Target, a bacterial archease domain-containing protein: MNRHRQIEHTADLGLEIWGDSRSELFAQAACALREVIVAEAPVNPRETQEIEVSGSDDAELLVAWLSELLFLFECRGFLPSECKLEFGENCLRAQVKGEPFDPQRHPLEREIKAITHHQVLVEEKDGQWHARVYVDI

Starting binder, a nanobody (VHH): QGQLVESGGGLVQPGGSLRLSCADAGDIGFKYLMAWYRQAPGKERELVARIKIGGYTKYADFVKGRFTISRDNAKSTLYLQMNSLKPEDTAMYYCARPDDDDSYEFYWGQGTRVTVSA

Predicted structure:
Amino acid sequence: MNRHRQIEHTADLGLEIWGDSRSELFAQAACALREVIVAEAPVNPRETQEIEVSGSDDAELLVAWLSELLFLFECRGFLPSECKLEFGENCLRAQVKGEPFDPQRHPLEREIKAITHHQVLVEEKDGQWHARVYVDI
Amino acid sequence: QGQLVESGGGLVQPGGSLRLSCADAGDIGFKYLMAWYRQAPGKERELVARIKIGGYTKYADFVKGRFTISRDNAKSTLYLQMNSLKPEDTAMYYCARPDDDDSYEFYWGQGTRVTVSA
């Protein structure tokens, strides 16, 4: 079952993400971001990146998380495959497995210019997590 | 870690053109993000243009269509075509890419001087 989808909006692209836990929600958000960039191309867990971001709430953490993943893609071509996440006070630490972009294996789908704070939402009800975030394309 | 070498600067009259080049001699392939920055006397270094993976470009507002950033991956070379040059374009121009060890830091070339005067 897919835990994310895209929603169209003018010059922005909306991502809706679901998860059975906070960690799954953020892991699914990483998958959603990757699928915007290279669609459904397979990404293998060949190397590990260590990530730490800060945010005063889950919405700010989500934007910071996706912004760091986008930064690593643009600077090092890193495409995420798997994530192990730990949450602390106003922070998130992750071990993200993935691999460098390969133009023959990972056809580019779409440029993302930025992760926005526009109408960002992270909510939880009865252990079910849902998020919405817009990216500037 | 490669070495960035800029060339193509010089003295040019207003309205003239220059093509800057930046070679990354140590690069075993292309880098995913590369940029041109400039620094005029007494001013802070500022972005001129950058090019990302996939060929996506961004230009500073002051460029106004006069400059074009491009990349030849086969030659590991970044270019900046500068047309309709103005005296305010006089600056030291630097090629930059993210550092291999710390992507929040740039690895800079030594720069090439552009002077636009009548």

The site on the target comprised helical residues E68, F71, F73, E74, C75 and R76, strand residues P100 and K113, and loop residues G77, F101, L108, R110, E111 and I112. Positions were numbered sequentially along each chain, without an antibody scheme. Nothing was measured: every structure and outcome was a computational prediction. The starting nanobody, which could not be placed reliably on the target, served as the initial reference, meaning the best design so far.

The first candidate, D to Q at position 102 in CDR3, was predicted to be favorable for binding. The binder now took a defined pose, with its Q102 against target R76. A neutral amide may have suited that spot in this version of the loop, but without a reliable starting pose there were no earlier contacts to compare. This candidate became the reference.

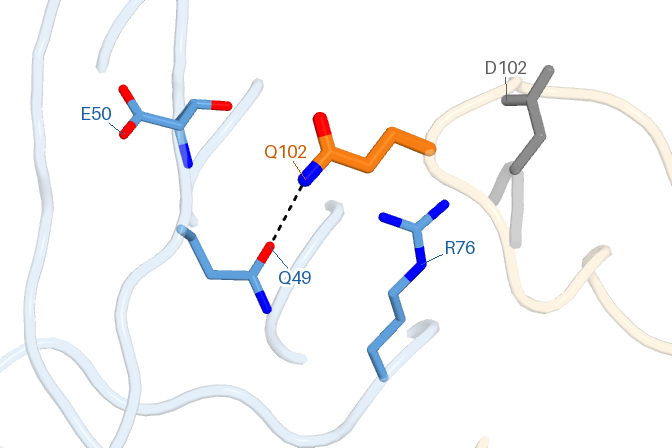
D to Q at binder position 102, with the old side chain in gray, the new one in orange, and target Q49, E50 and R76 in blue. These views use one predicted model apiece and draw its polar contacts as dashes; a bond that most other predictions lack is treated as absent in the text.

With P to G at position 98 and D to Q at position 100, both in CDR3, the modelled complex seemed far more loosely bound. In the reference, binder P98 rested on target C75 and binder D100 grazed target R76; the candidate had no dependable pose. Exchanging a rigid ring for flexible glycine could have removed packing and loosened the loop, although neither substitution was tested alone. Neither was kept.

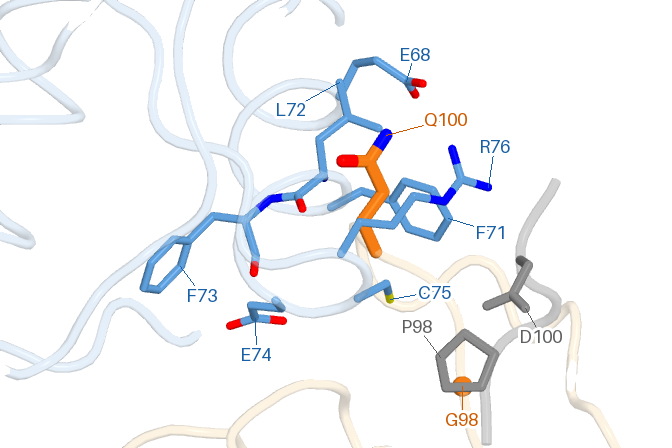
P to G at position 98 and D to Q at position 100, overlaid on the reference pose beside target E68 and F71 through R76.

The variant with D to E at position 100 roughly paralleled the reference in predicted binding. The marginal contact with target R76 became a hydrogen bond from the backbone of binder E100, and binder S103 settled against target F71. A backbone bond does not use the longer acidic side chain, which may explain why the extra reach earned nothing. The reference stayed.

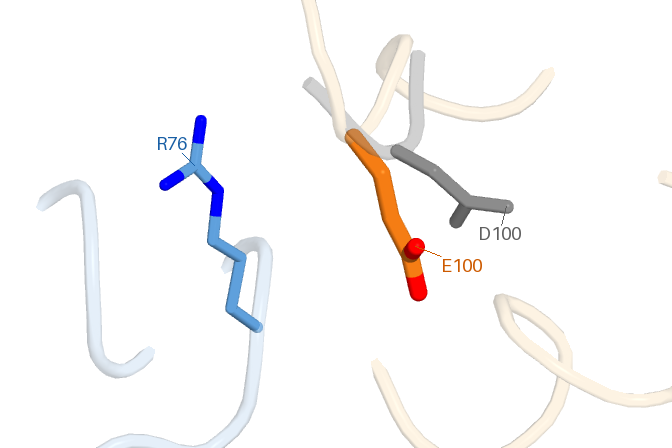
D to E at position 100, shown with target R76.

Y to F at position 56, in CDR2, was computed to be about neutral for binding. Both rings lay against target E111, suggesting that the ring supplied the contact and the tyrosine hydroxyl added little. The binder kept Y56.

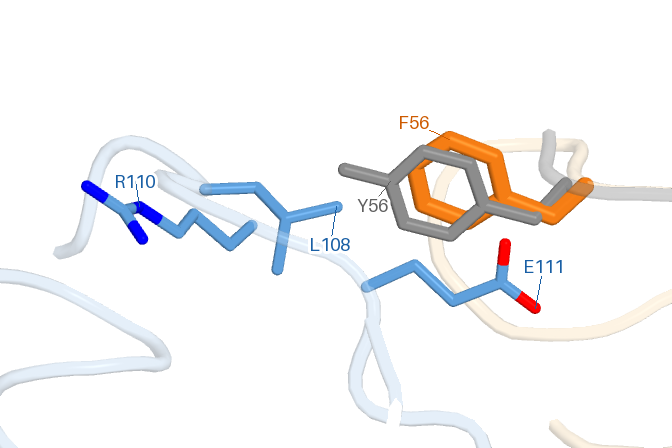
Y to F at position 56, near target L108, R110 and E111.

With G to L at position 54, also in CDR2, the predicted complex seemed much more loosely bound. Binder G54 had only brushed target L108, and the leucine variant could not be placed with confidence. There may have been no room for a bulky side chain, or the turn may have needed backbone angles that glycine adopts most easily. Glycine was retained.

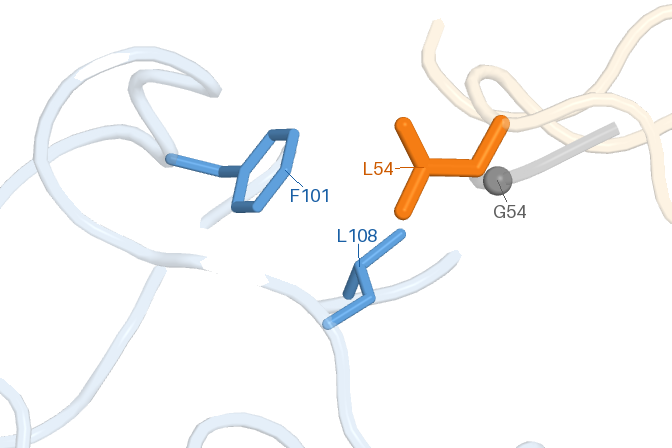
G to L at position 54, superimposed on the reference pose with target F101 and L108.

Predicted binding of the variant with D to P at position 100 was about level with the reference. As with glutamate, a backbone hydrogen bond replaced the faint contact with target R76, and binder S103 packed against target F71. Since aspartate, glutamate and proline fared alike, a negative charge here appeared unnecessary despite the nearby arginine. The substitution was not carried forward.

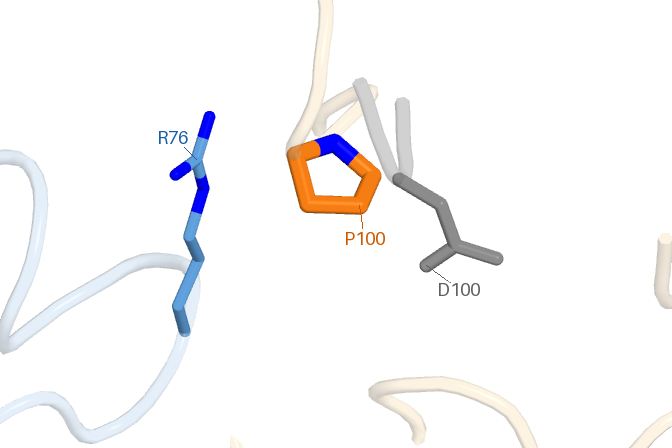
D to P at position 100, beside target R76.

Y to T at position 32, in CDR1, was predicted to be strongly unfavorable for binding. Binder Y32 had lain across target C75, R76 and G77, where the helix gives way to a loop, and no reliable pose emerged with threonine. The short, branched side chain probably could not cover the surface spanned by the ring. The reference was unchanged.

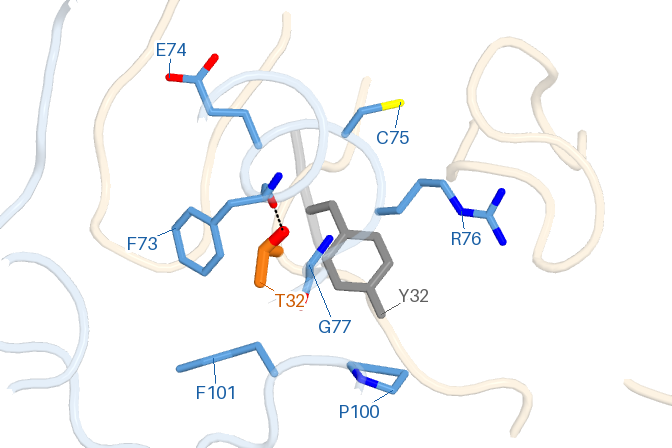
Y to T at position 32, with target F73 through G77, P100 and F101.

With Y to I at position 104, in CDR3, the modelled complex seemed about as tightly bound. Binder Y104 had hydrogen-bonded to target E68 and leaned on target F71, whereas isoleucine made no consistent contact. The contacts did not explain why that loss was tolerated. Tyrosine stayed in the reference.

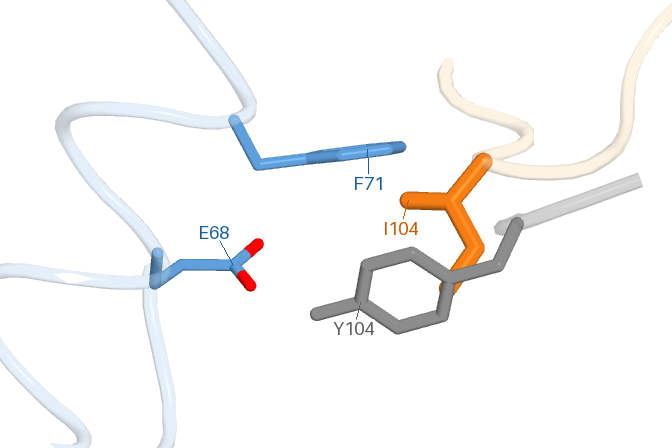
Y to I at position 104, shown with target E68 and F71.

The variant combining S to P at position 103 with Y to R at position 104 outperformed the reference in predicted binding. Binder S103 had scarcely reached target F71, while proline packed against both F71 and R76. Binder R104 preserved the contact with target F71 and turned the hydrogen bond to target E68 into a salt bridge. Elsewhere, binder K52 lost a hydrogen bond to the backbone of target I112. Proline plausibly stiffened the loop while offering a nonpolar ring, and arginine suited an acid lying next to an aromatic residue, but their contributions could not be separated. Both substitutions entered the new reference.

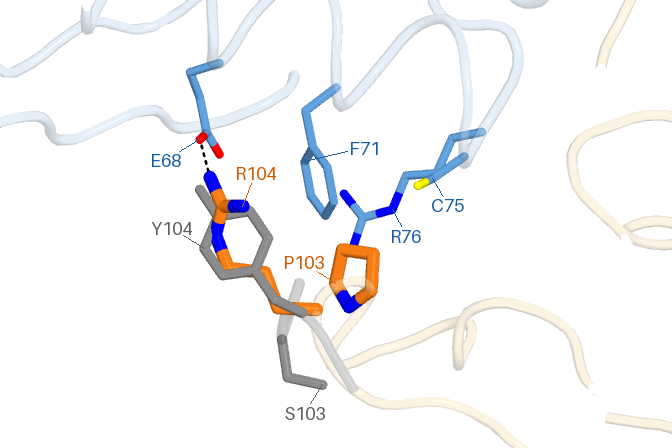
S to P at position 103 and Y to R at position 104, with target E68, F71, C75 and R76.

Y to H at position 56 was computed to be highly unfavorable for binding. Tyrosine had rested on target E111, and the histidine variant found no trustworthy pose. Given that phenylalanine had been tolerated, the smaller, more polar imidazole seemed a poor stand-in for a six-membered carbon ring. The candidate was set aside.

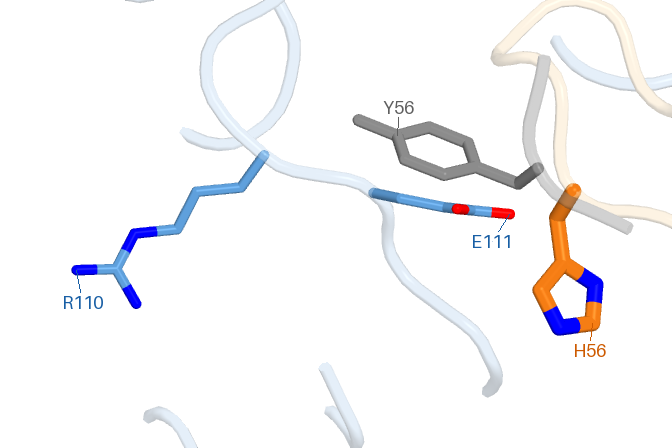
Y to H at position 56, near target R110 and E111.

With K to L at position 52, in CDR2, the predicted complex seemed far more loosely bound. Binder K52 had packed against target E74 and E111 and formed salt bridges with both. Leucine kept only the packing on E74, which suggested that hydrocarbon bulk could not replace a positive charge between these acids. Lysine was retained.

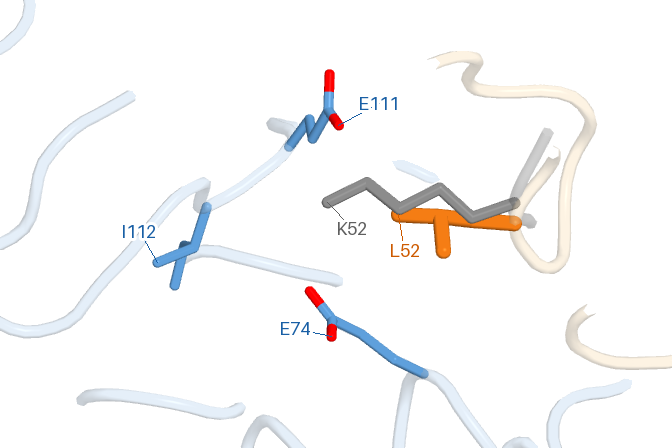
K to L at position 52, with target E74, E111 and I112.

The variant with Q to D at position 102, restoring the starting residue, surpassed the reference in predicted binding. Neither residue held a steady target contact in this background, but binder P103 gained packing on target C75. The effect was probably indirect, through loop shape. The preference at position 102 had reversed once positions 103 and 104 changed, showing how a residue's value could depend on its neighbors. This candidate became the reference.

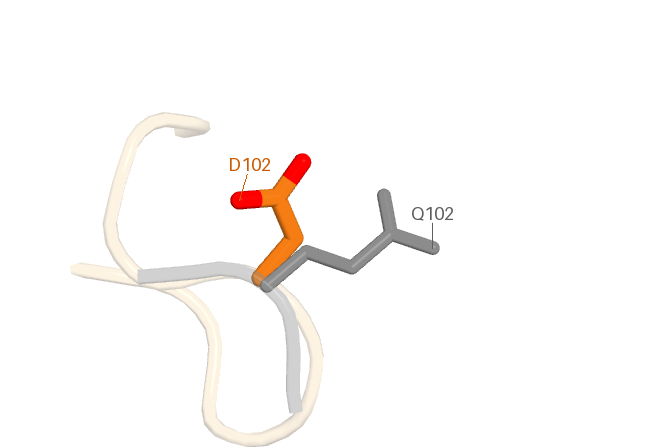
Q to D at position 102, with no target residue near enough to be drawn.

Together, I to V at position 53 and Y to M at position 56 were predicted to be unfavorable for binding. Binder I53 had sat in the hydrophobic patch of target F73, F101 and L108. In a shifted pose, valine touched target F73, E74 and G77 and made a backbone-to-backbone hydrogen bond with E74, while binder position 56 moved from target E111 to K113. Binder F30 gained contacts that included target F101, and binder L33 formed a backbone-to-backbone hydrogen bond with target C75, but binder Y32 lost target C75, R76 and G77. The new contacts apparently did not repay those lost, though neither substitution could be singled out. Both were dropped.

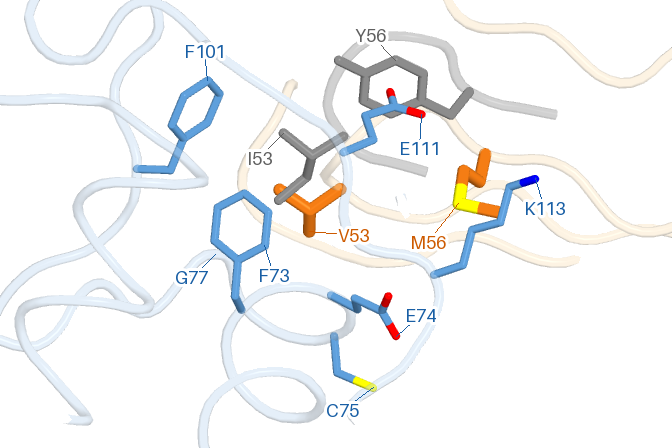
I to V at position 53 and Y to M at position 56, among target F73, E74, C75, G77, F101, E111 and K113.

With Y to F at position 56 and R to H at position 104, the modelled complex seemed more loosely bound. Binder F56 touched target L108 as well as E111, while binder I53 lost its contact with L108. Binder H104 still lay on target F71, but offered target E68 a hydrogen bond in place of the salt bridge. Phenylalanine alone had been neutral in an earlier background, making the lost charge pair a plausible cause, although the altered CDR2 packing could also have mattered. The reference stood.

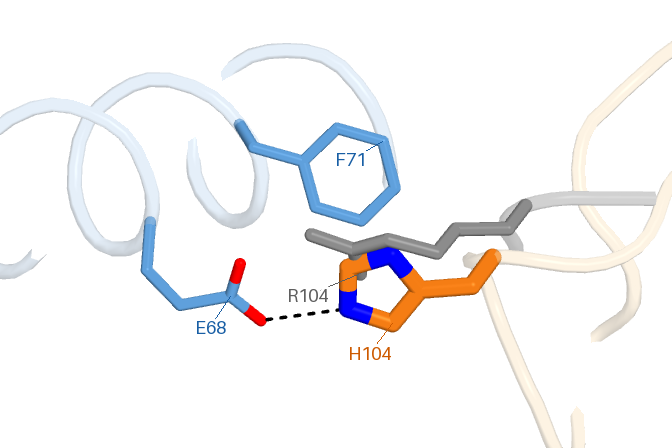
R to H at position 104, shown with target E68 and F71.

The variant carrying Y to Q at position 32 and I to Y at position 53 greatly underperformed the reference in predicted binding. Binder Y32 had covered target C75 through G77, and binder I53 had nestled against target F73, F101 and L108; the candidate could not be positioned reliably. Losing a ring at one patch, crowding the other with a larger residue, or both might have been responsible. Neither substitution was kept.

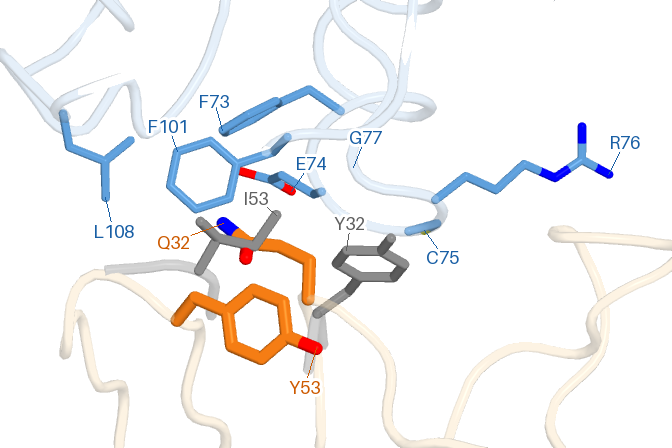
Y to Q at position 32 and I to Y at position 53, overlaid on the reference pose with target F73 through G77, F101 and L108.

P to Y at position 98 was predicted to be strongly unfavorable for binding. Tyrosine kept proline's contact with target C75 and added target F71. Binder Y32 also gained a hydrogen bond to the backbone of target R76, and binder Y56 reached target R110. These gains did not explain the result. A role for proline in shaping CDR3 would fit both this candidate and the earlier one containing glycine here. Proline stayed.

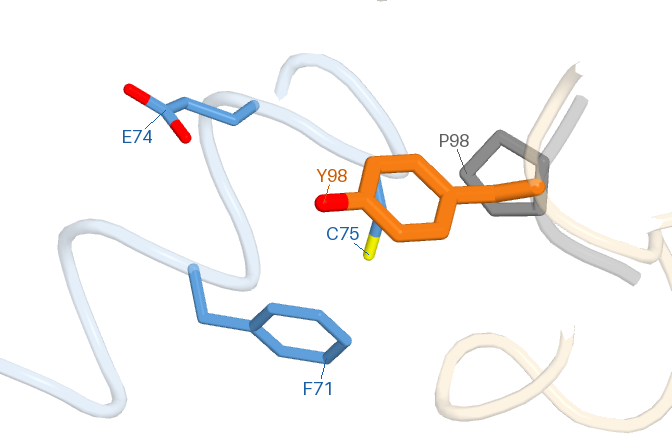
P to Y at position 98, beside target F71, E74 and C75.

With K to N at position 52 and D to E at position 101, the computed complex seemed much more loosely bound. Binder N52 touched and hydrogen-bonded to target E74, but lysine's salt bridges to target E74 and E111 were gone. Either acid at binder position 101 merely skimmed target R76. Binder R50 gained a salt bridge to target E74 and binder Y56 met target R110, while binder Y32 lost target C75 and binder I53 lost target L108. The earlier leucine result pointed toward the missing lysine, although this pair did not isolate it. The reference was kept.

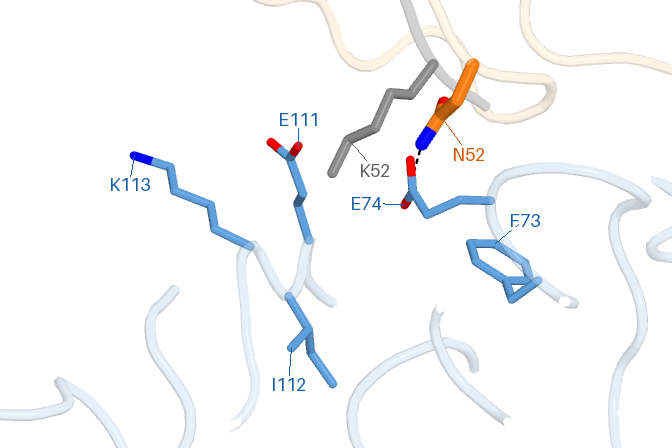
K to N at position 52, with target F73, E74, E111, I112 and K113.

Predicted binding of the variant with K to Q at position 52 fell far short of the reference. Where lysine had bridged target E74 and E111, glutamine gave no convincing pose. Glutamine is fairly long and can donate hydrogen bonds, but like leucine and asparagine it is uncharged, supporting the inference that this position needed a positive charge. The substitution was not adopted.

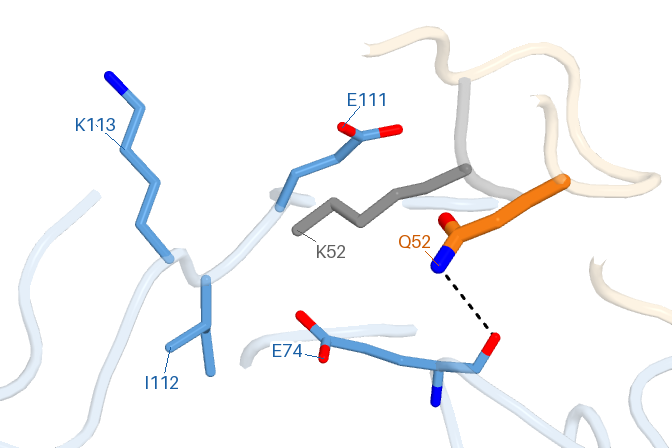
K to Q at position 52, near target E74, E111, I112 and K113.

The best design overall was the reference obtained when position 102 returned to D: QGQLVESGGGLVQPGGSLRLSCADAGDIGFKYLMAWYRQAPGKERELVARIKIGGYTKYADFVKGRFTISRDNAKSTLYLQMNSLKPEDTAMYYCARPDDDDPREFYWGQGTRVTVSA

It differed from the start only by S to P at position 103 and Y to R at position 104. Its predicted binding was far better than that of the start, and its interface was modelled with moderate confidence.

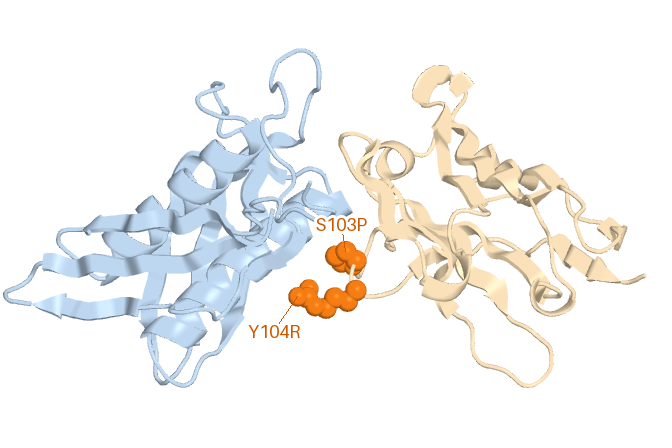
The whole final complex, with the target in pale blue, the binder in pale orange, and side chains that differ from the start as orange spheres.

Against this target, the predictions favored positive charges facing the acidic residues: lysine at binder position 52 between target E74 and E111 and, less certainly, arginine at binder position 104 beside target E68 and F71. For packing, they favored a broad aromatic ring at binder position 32 over target C75 through G77, and tyrosine or phenylalanine at binder position 56 against target E111. Paired substitutions also supported a branched hydrophobic residue, binder I53, in the patch of target F73, F101 and L108, and binder P103 on target F71, C75 and R76. Binder P98, resting on target C75, and binder G54 appeared worth preserving, probably for loop shape or fit. Binder position 100 reached target R76 through its backbone and accepted D, E or P, while the better choice at position 102 depended on its neighbors. The predictions argued against an uncharged residue at binder position 52, loss of the ring at 32, leucine's bulk at 54, histidine at 56, and replacement of the proline at 98, even when the replacement added contacts.